The target is a putative toxin-antitoxin system toxin component of the PIN family, from Candidatus Thiosymbion oneisti.

Target sequence: MRLVLDTNVLVSGFLSDISPPAQILNAMRDRTVTPVISSPVVAEYQAVLLRPVLRLDSSEVAEFLAALSDSALYIEPFPIDPDDFPDPSDLPFYATALAGLCPLVTGNRKHFPADGPVEILTPREAAEKLSQP

Starting antibody Fv, with heavy and light chains each numbered sequentially: VH: EVQLQESGPSLVKPSQTLSLTCSVTGDSLFWDSWSWIRKFPGNKLEYMGYIRYFGRIYYHPSLKSRISITRDTSKNQYYLQLNSVTTEDTATYYCARYHYDYWGQGTSVTVSS VL: DIVLTQSPATLSVTPGDSVSLSCRASQSIDYQLHWYQQKSHESPRLLIKYARKRLSGIPSRFSGSGSGTDFTLSINSVETEDFGMYFCQQANSLPLTFGGGTKLEIK

Here is the predicted structure of the unmutated complex.
């Protein structure tokens, strides 16, 4: 299953091994999930994960992002007019999911078009799909 | 491909510290969660805790005062310490990866005078 | 803590019989239930994750069903290599907990 993951899915997935975000991270390891990324998505991952409030070791963040990129499918973002998008800070994730023809996973569904061409999944909805036969 | 192997003493005296090592090959400890699970005489399994991404840890509440789980990512090893053991800690100890699709062989530990 | 109750404690069968092993949870765990096999002197082996999803390499005679509080592991036409202990384990809430096990033995 190809998925674009918003940054908060990664952060939440580090906290516990049984949460829906954690199930998605673990599914990347067994290759049932292929993360779909782009340059602006990876830049956002790095910027957020290095925020001092998270207190994450910078060399470990670099190691995580390198390994994520090695397992991921790289896609150039689909061009989207920022004025047509409800929240321009979320644009890179949506544009990458649109180009990748795959769902976007986010805990913040209201930031994205409800009836657009990109399927928007909560972490729980995505984890439920992974647990189905 | 992924292999886990427990090592440590098979006999520990009461009140001492039980120390076990899990050596991992075919995967990096940086990923997922790496757990300790024990099986008591009588086939009762108990989840003890884990270490995961960025060194995040969880301990079973009943063990929290005397358990420590640590790792050395450069050696690809993670560790269990259980302080102040009693005969009730006699068990087979397993290391395991999350989803528990990979387990070590298990190591039998007896706590006896 | 979520308590898992497995029944029966022991199940004696002849190879070729079909069997069902029960696991009941003390509260709803949705599909967050895993099944393990453990033979003598071996480590546990994951058979079924998320109540129904059989792992690669597990024979098709093994199947899982149920959700919420009532779960079943079915073995269609038991083979001699299937004898041993079977455990259920919940992954809905920490601490993770295991059932007491069902021993599948030859009659």
């Amino acid at each position: 299953m190809r998925l674009v993951l918003d940054t908060n899915v990664l952060v939440s997935g580090f906290l516990s091994d049984i949460s829906p975000p954690a199930q998605i991270l673990n599914a990347m390891r067994d290759r049932t999930v292929t993360p779909v990324i782009s340059s602006p998505v990876v830049a956002e991952y790095q910027a957020v994960l290095l925020r001092p409030v998270l207190r994450l070791d910078s060399s470990e963040v670099a190691e995580f992002l390198a390994a994520l990129s090695d397992s991921a499918l790289y896609i150039e973002p689909f061009p989207i007019d920022p004025d047509d998008f409800p929240d321009p800070s979320d644009l890179p994730f949506y544009a990458t999911a649109l180009a990748g023809l795959c769902p976007l996973v986010t805990g913040n569904r209201k930031h994205f078009p409800a009836d657009g061409p990109v399927e928007i999944l909560t972490p729980r909805e995505a984890a439920e799909k992974l647990s189905q036969p | 491909e992924v292999q886990l192997q427990e090592s440590g003493p098979s006999l520990v005296k009461p009140s001492q510290t039980l120390s076990l090592t899990c050596s991992v090959t075919g995967d990096s400890l940086f990923w997922d969660s790496w757990s300790w699970i024990r099986k008591f005489p009588g086939n009762k399994l108990e989840y003890m805790g884990y270490i995961r991404y960025f060194g995040r840890i969880y301990y079973h509440p009943s063990l929290k005062s005397r358990i420590s789980i640590t790792r050395d990512t450069s050696k690809n090893q993670y560790y269990l310490q259980l302080n102040s053991v009693t005969t009730e800690d006699t068990a087979t100890y397993y290391c395991a990866r999350y989803h528990y699709d990979y387990w070590g062989q298990g190591t039998s530990v007896t706590v006896s005078s | 803590d979520i308590v898992l109750t497995q029944s029966p404690a022991t199940l004696s069968v002849t190879p070729g019989d079909s069997v069902s092993l029960s696991c009941r949870a003390s509260q709803s765990i949705d599909y967050q239930l895993h099944w393990y096999q453990q033979k003598s002197h071996e480590s546990p082996r994951l058979l079924i994750k998320y109540a129904r999803k059989r792992l690669s390499g597990i024979p098709s005679r093994f199947s899982g069903s149920g959700s919420g509080t009532d779960f079943t592991l079915s073995i269609n036409s038991v083979e001699t290599e299937d004898f041993g202990m079977y455990f259920c384990q919940q992954a809905n809430s920490l601490p993770l907990t295991f059932g007491g096990g069902t021993k599948l033995e030859i009659k």

All structures, and whether each change helps or hurts binding, are computed predictions that no measurement has confirmed.

## Mutant 1: heavy 32 and 98, light 96

The starting design is our first reference. Its heavy D32 forms a salt bridge with target R29, heavy Y98 rests on target D17 and N26 and hydrogen-bonds to the D17 backbone, and light L96 grazes target I18. What do you expect from heavy D32→G/heavy Y98→R/light L96→I?

Prediction: The mutant underperforms badly in silico and is dropped. No reliable binding arrangement emerges. Losing the R29 salt bridge may contribute, but the three changes cannot be separated here.

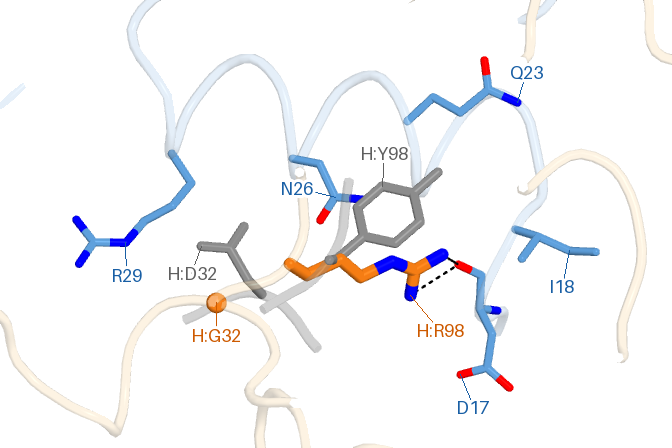
Heavy Y98→R/D32→G near target D17, I18, Q23, N26 and R29, with old side chains gray, new ones orange and target residues blue. The close-ups each come from a single predicted structure, whose polar contacts are dashed; only those that persist from model to model count as bonds in the text.

## Mutant 2: heavy 54

Heavy F54, in CDR-H2, lies against target F14, L56, E60 and V61. How does heavy F54→I, one hydrophobic residue for another, fare?

Prediction: It is predicted to be very harmful, and F54 stays. The antibody can no longer be placed with confidence, suggesting that a branched chain is a poor substitute for the flat ring.

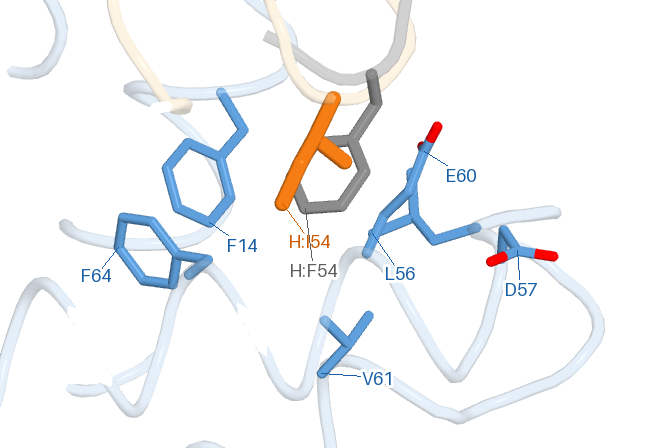
Heavy F54→I among target F14, L56, E60, V61 and F64.

## Mutant 3: heavy 32, light 50

Heavy D32 pairs with target R29, while light Y50 in CDR-L2 leans on target S131. What follows from heavy D32→E/light Y50→R?

Prediction: The pair underperforms in silico and is set aside. Both new residues keep those partners, and CDR-H2 gains polar bonds to target D17. However, heavy D27 loses its salt bridge to target R29, and heavy W31 leaves target A67. The longer glutamate may unsettle CDR-H1, though the light change could also matter.

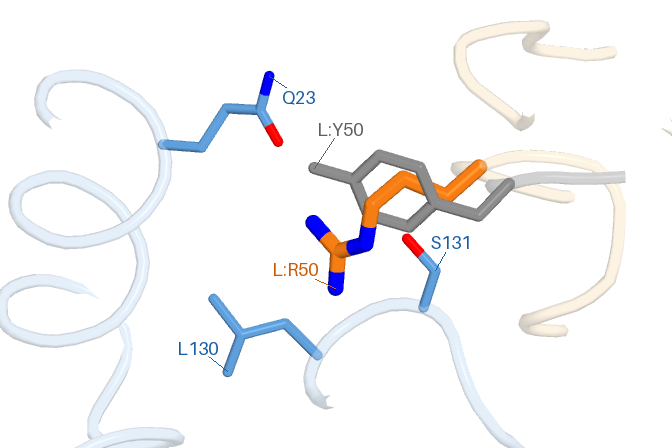
Light Y50→R beside target Q23, L130 and S131.

## Mutant 4: heavy 56

Heavy R56, in CDR-H2, only brushes target F14 and L15. What does heavy R56→I do?

Prediction: It outperforms in silico and becomes the reference. The isoleucine settles against both target residues, probably because a compact hydrocarbon suits their nonpolar side chains better than charged arginine does.

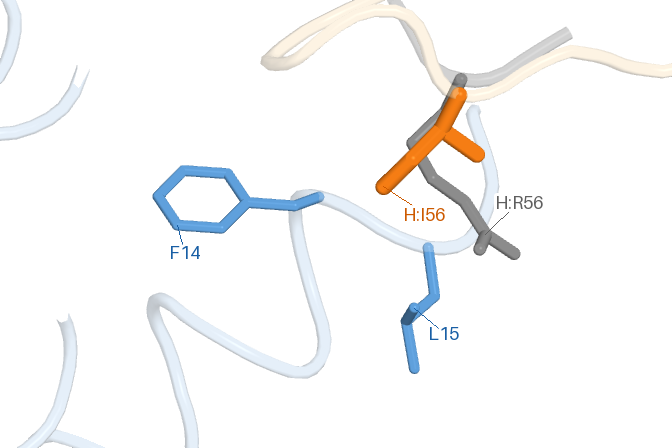
Heavy R56→I next to target F14 and L15.

## Mutant 5: heavy 98, light 50 and 52

Heavy Y98 contacts target D17 and N26, light Y50 touches target Q23 and S131, and light R52 rests on target P133. Where does heavy Y98→R/light Y50→Q/light R52→L take us?

Prediction: The set is predicted to be harmless but brings no gain, so the reference holds. Heavy R98 keeps the tyrosine's contacts and adds a salt bridge to target D17. Light L52 still meets target P133, but light Q50 hardly reaches target S131. Gains and losses may cancel. Heavy Y98→R now seems unlikely to explain mutant 1 alone.

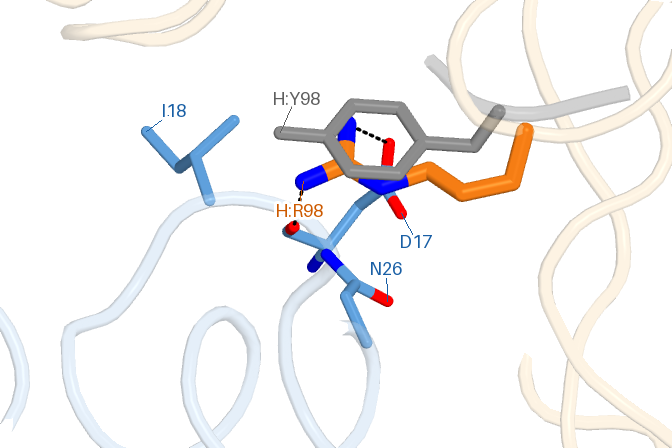
Heavy Y98→R with target D17, I18 and N26.

## Mutant 6: light 52

Light R52, in CDR-L2, lies on the target's terminal P133. Does light R52→K, which preserves the charge, matter?

Prediction: In silico it is about level with the reference and is not kept. The lysine scarcely touches P133, while light D30 gains a salt bridge to target R124 and heavy R52 gains packing on target F14. The P133 contact appears to count for little.

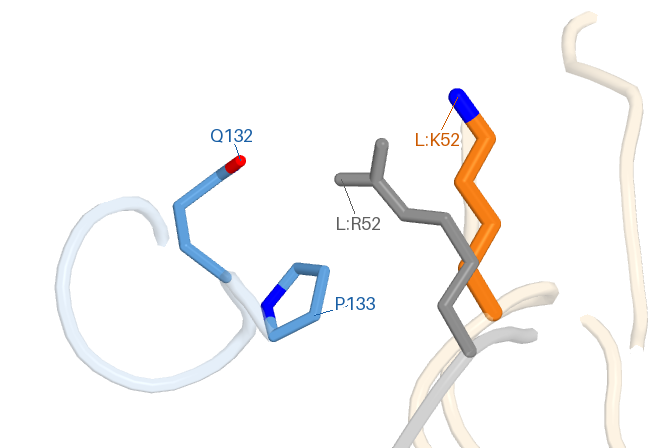
Light R52→K beside target Q132 and P133.

## Mutant 7: heavy 33 and 54, light 53

Heavy S33 grazes target D17, heavy F54 fills the patch around target F14 and V61, and light K53 hydrogen-bonds to the backbone of target L130. What about heavy S33→K/heavy F54→L/light K53→R?

Prediction: This combination is predicted to be very harmful and is discarded. There is no dependable complex to inspect. Mutant 2 makes the lost ring a suspect, but the other changes may share the blame.

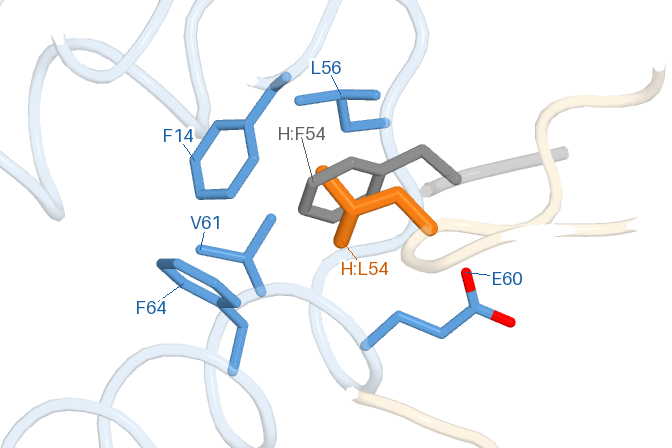
Heavy F54→L among target F14, L56, E60, V61 and F64.

## Mutant 8: heavy 58, light 30 and 94

Neither heavy Y58 nor light D30 touches the target steadily, and light L94 in CDR-L3 sits on target I18. How would you judge heavy Y58→E/light D30→E/light L94→Y?

Prediction: Together they are predicted to be helpful, and all three enter the reference. Light Y94 covers target S16 and I18 and hydrogen-bonds to the side chain and backbone of target D17. Light E30 forms a salt bridge with target R124, while heavy E58 has no lasting partner. Heavy S33 also bonds to D17, whereas heavy Y98 gives up its backbone bond there and its contact with target N26. The tyrosine's hydroxyl and the longer reach of light E30 are plausible contributors, but neither is isolated.

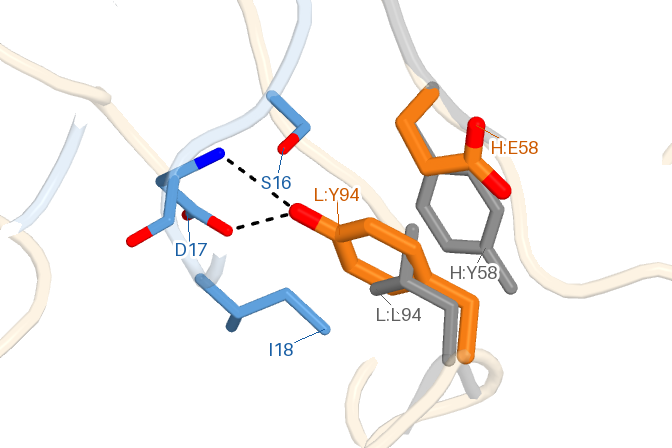
Light L94→Y/heavy Y58→E with target S16, D17 and I18.

## Mutant 9: light 93

Light S93, also in CDR-L3, makes only glancing contact with target I18. What comes of light S93→L?

Prediction: The change is predicted to be harmless, without benefit, and serine stays. Leucine's contact is just as faint, so its extra nonpolar surface probably goes unused.

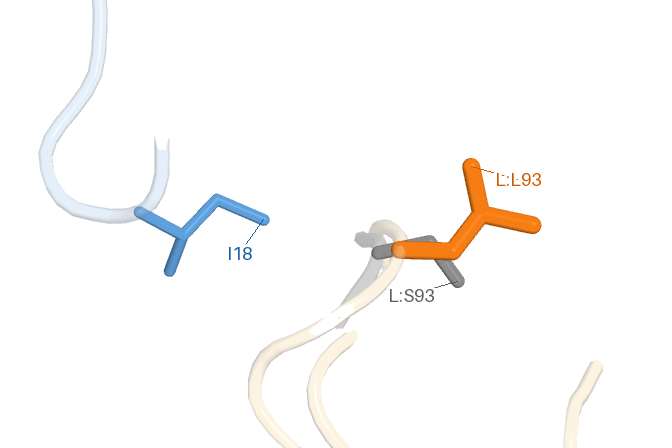
Light S93→L near target I18.

## Mutant 10: heavy 54, light 30 and 32

Heavy F54 occupies its patch by target F14. In CDR-L1, light E30 pairs with target R124 and light Q32 hydrogen-bonds to target Q23. What is your guess for heavy F54→L/light E30→Q/light Q32→L?

Prediction: It underperforms severely in silico, leaving the reference unchanged. No trustworthy structure results. A ring, a charge and a hydrogen-bonding amide disappear together, and any of them could contribute.

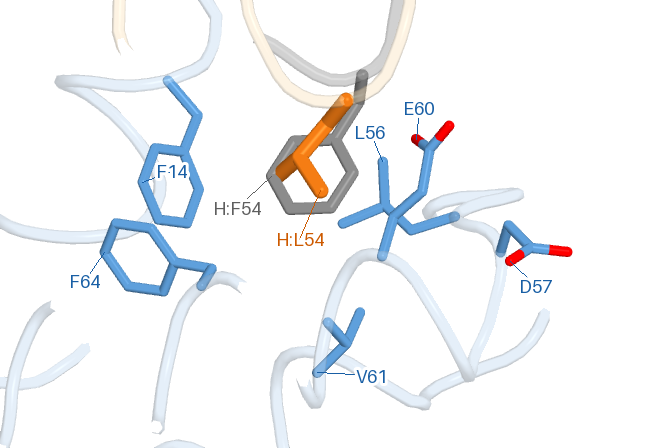
Heavy F54→L with target F14, L56, D57, E60, V61 and F64.

## Mutant 11: heavy 54

The ring of heavy F54 spans target F14, L56, E60 and V61. How does heavy F54→V compare?

Prediction: Valine is predicted to be very harmful and is rejected. It reaches only target F14, and heavy D27 loses its salt bridge to target R29. As with isoleucine, the side chain seems to lack the reach and shape this patch needs.

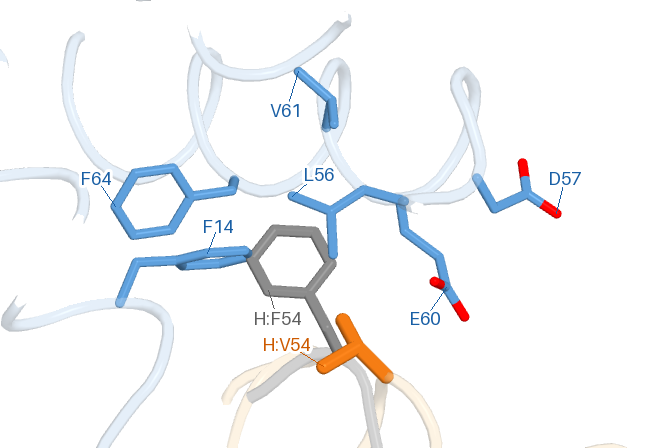
Heavy F54→V among target F14, L56, E60, V61 and F64.

## Mutant 12: heavy 32

Heavy D32, in CDR-H1, lies against target R29 and pairs with its charge. What does heavy D32→E do by itself?

Prediction: It underperforms in silico, so aspartate remains. Glutamate keeps both interactions. Heavy S33 loses its hydrogen bond to target D17, though heavy R97 also moves clear of the like-charged target R29. These mixed contacts do not fully explain the result, but the shorter acid may fit better, in line with mutant 3.

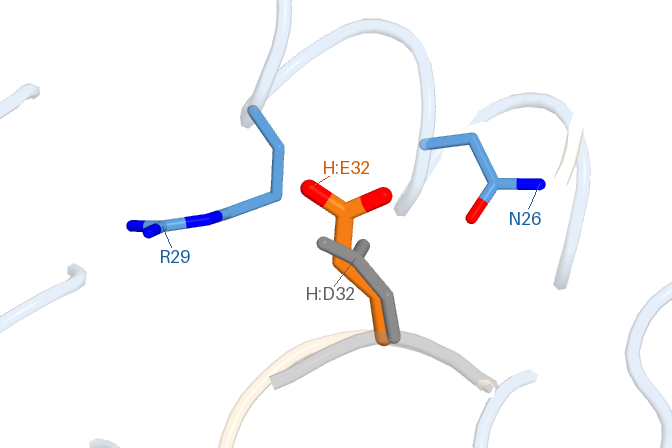
Heavy D32→E beside target N26 and R29.

## Mutant 13: heavy 53

Heavy Y53, in CDR-H2, nestles against target F14, L25 and F64. What happens with the larger ring of heavy Y53→W?

Prediction: Tryptophan is predicted to be harmful and is not adopted. It finds no new partners, and heavy D32 loses its packing against target R29. The added bulk may crowd its neighbors.

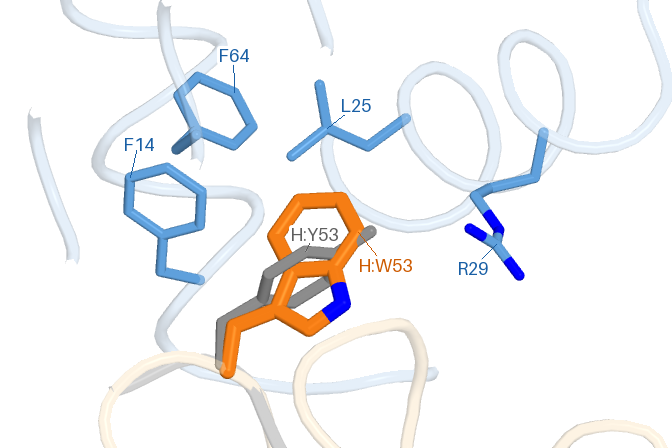
Heavy Y53→W with target F14, L25, R29 and F64.

## Mutant 14: heavy 53 and 100

Heavy Y53 touches those same nonpolar residues, close to target R29, while heavy Y100 in CDR-H3 has no stable target contact. How does heavy Y53→E/Y100→F turn out?

Prediction: The pair underperforms by a wide margin in silico and is dropped. Heavy E53 still touches target F14 and F64, but leaves L25 and forms a salt bridge with R29. The antibody shifts, and heavy D27 and D32 lose their own bridges to that arginine. The new acid probably competes with them, although heavy Y100→F is not tested separately.

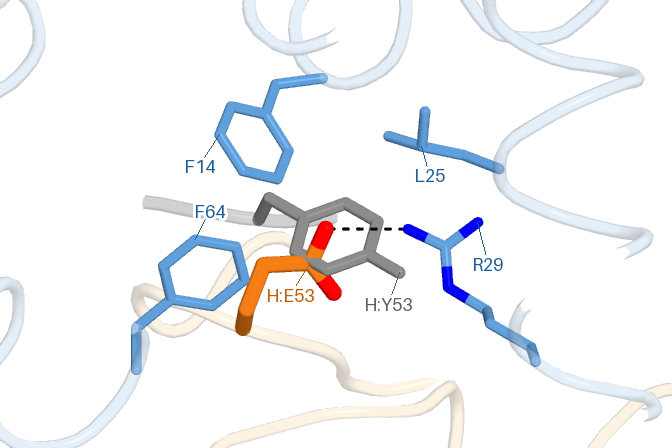
Heavy Y53→E with target F14, L25, R29 and F64.

## Mutant 15: heavy 53

Again heavy Y53 starts against target F14, L25 and F64. What of a positive charge, heavy Y53→R?

Prediction: Arginine underperforms in silico, and tyrosine stays. It keeps target F14 and bonds to the backbone of target G13, but loses L25 and F64. Heavy R52 also loses its backbone bonds to target G13 and S16. The site appears to favor an uncharged ring of moderate size.

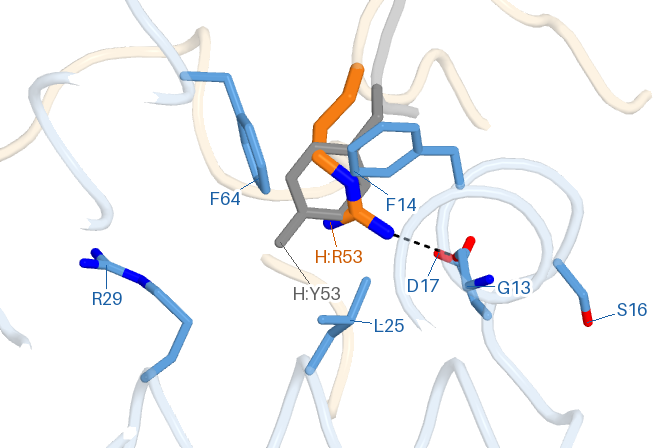
Heavy Y53→R among target G13, F14, S16, L25 and F64.

## Mutant 16: heavy 98

Heavy Y98, in CDR-H3, now rests on target D17 and I18 without a hydrogen bond. What would you expect of heavy Y98→S?

Prediction: The change is predicted to be helpful and joins the reference. Serine only skims target D17 and N26, and heavy R52 loses a backbone bond to target S16, so the contacts do not explain the gain. Perhaps, with light Y94 now at target D17, a smaller residue relieves crowding.

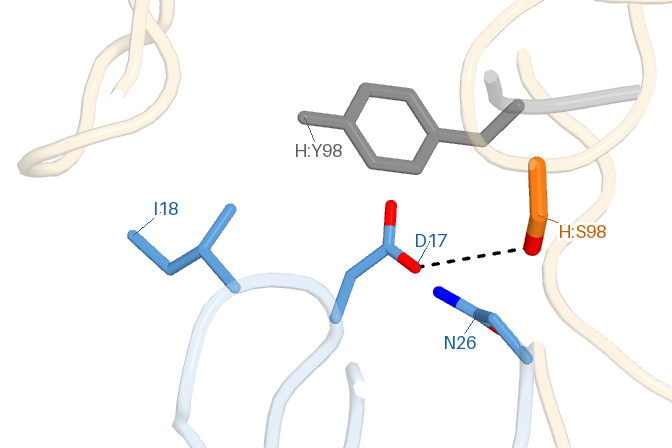
Heavy Y98→S near target D17, I18 and N26.

## Mutant 17: heavy 30 and 99

Heavy F30 in CDR-H1 lies on target E60 and F64, and heavy H99 in CDR-H3 touches and hydrogen-bonds to target N26. What does heavy F30→L/H99→I bring?

Prediction: This mutant outperforms the reference in silico, and both changes are kept. Heavy L30 lies along target E60 and E63, while heavy I99 meets target D17 instead of N26. A better steric fit may outweigh the lost hydrogen bond, but the contacts give no clear reason, and neither change can be credited alone.

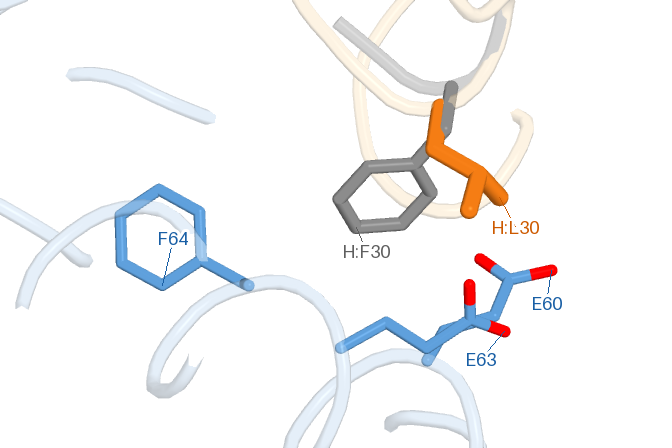
Heavy F30→L beside target E60, E63 and F64.

## The resulting design

Mutant 17 is the best overall and far outperforms the starting antibody in silico, with a confidently modelled interface. It carries heavy F30→L/R56→I/Y58→E/Y98→S/H99→I and light D30→E/L94→Y.

Final sequence: VH: EVQLQESGPSLVKPSQTLSLTCSVTGDSLLWDSWSWIRKFPGNKLEYMGYIRYFGIIEYHPSLKSRISITRDTSKNQYYLQLNSVTTEDTATYYCARSIYDYWGQGTSVTVSS VL: DIVLTQSPATLSVTPGDSVSLSCRASQSIEYQLHWYQQKSHESPRLLIKYARKRLSGIPSRFSGSGSGTDFTLSINSVETEDFGMYFCQQANSYPLTFGGGTKLEIK

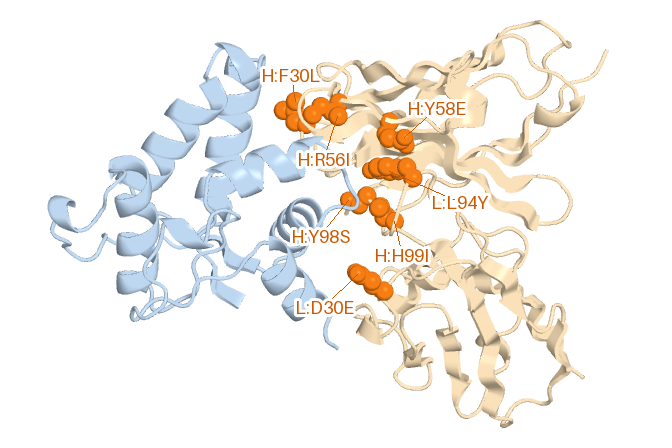
The whole final complex, with the target pale blue, the antibody pale orange and the side chains that differ from the start as orange spheres.

## What does this target want?

The predictions favor a nonpolar core built on CDR-H2. Heavy F54 covers target F14, L56 and V61, heavy Y53 meets target F14, L25 and F64, and a hydrophobic heavy I56 extends the patch to target L15.

Around that core, they favor acids at heavy 27 and 32 facing target R29, with aspartate preferred at 32. The target stretch from G13 to D17 takes hydrogen bonds from heavy S33, Y50 and R52 and from light Y94. With that tyrosine present, a small serine is favored over tyrosine at heavy 98. Further salt bridges join heavy R71 to target E60, light K49 to target D30 and light E30 to target R124. Light E30 and Y94, like heavy L30, E58 and I99, are supported only as parts of combinations, while light 52 and 93 appear tolerant.

The predictions argue most strongly against replacing the ring at heavy 54 with an aliphatic chain. They also disfavor charge or extra bulk at heavy 53, where the new polar bonds come at the expense of those its neighbors already make.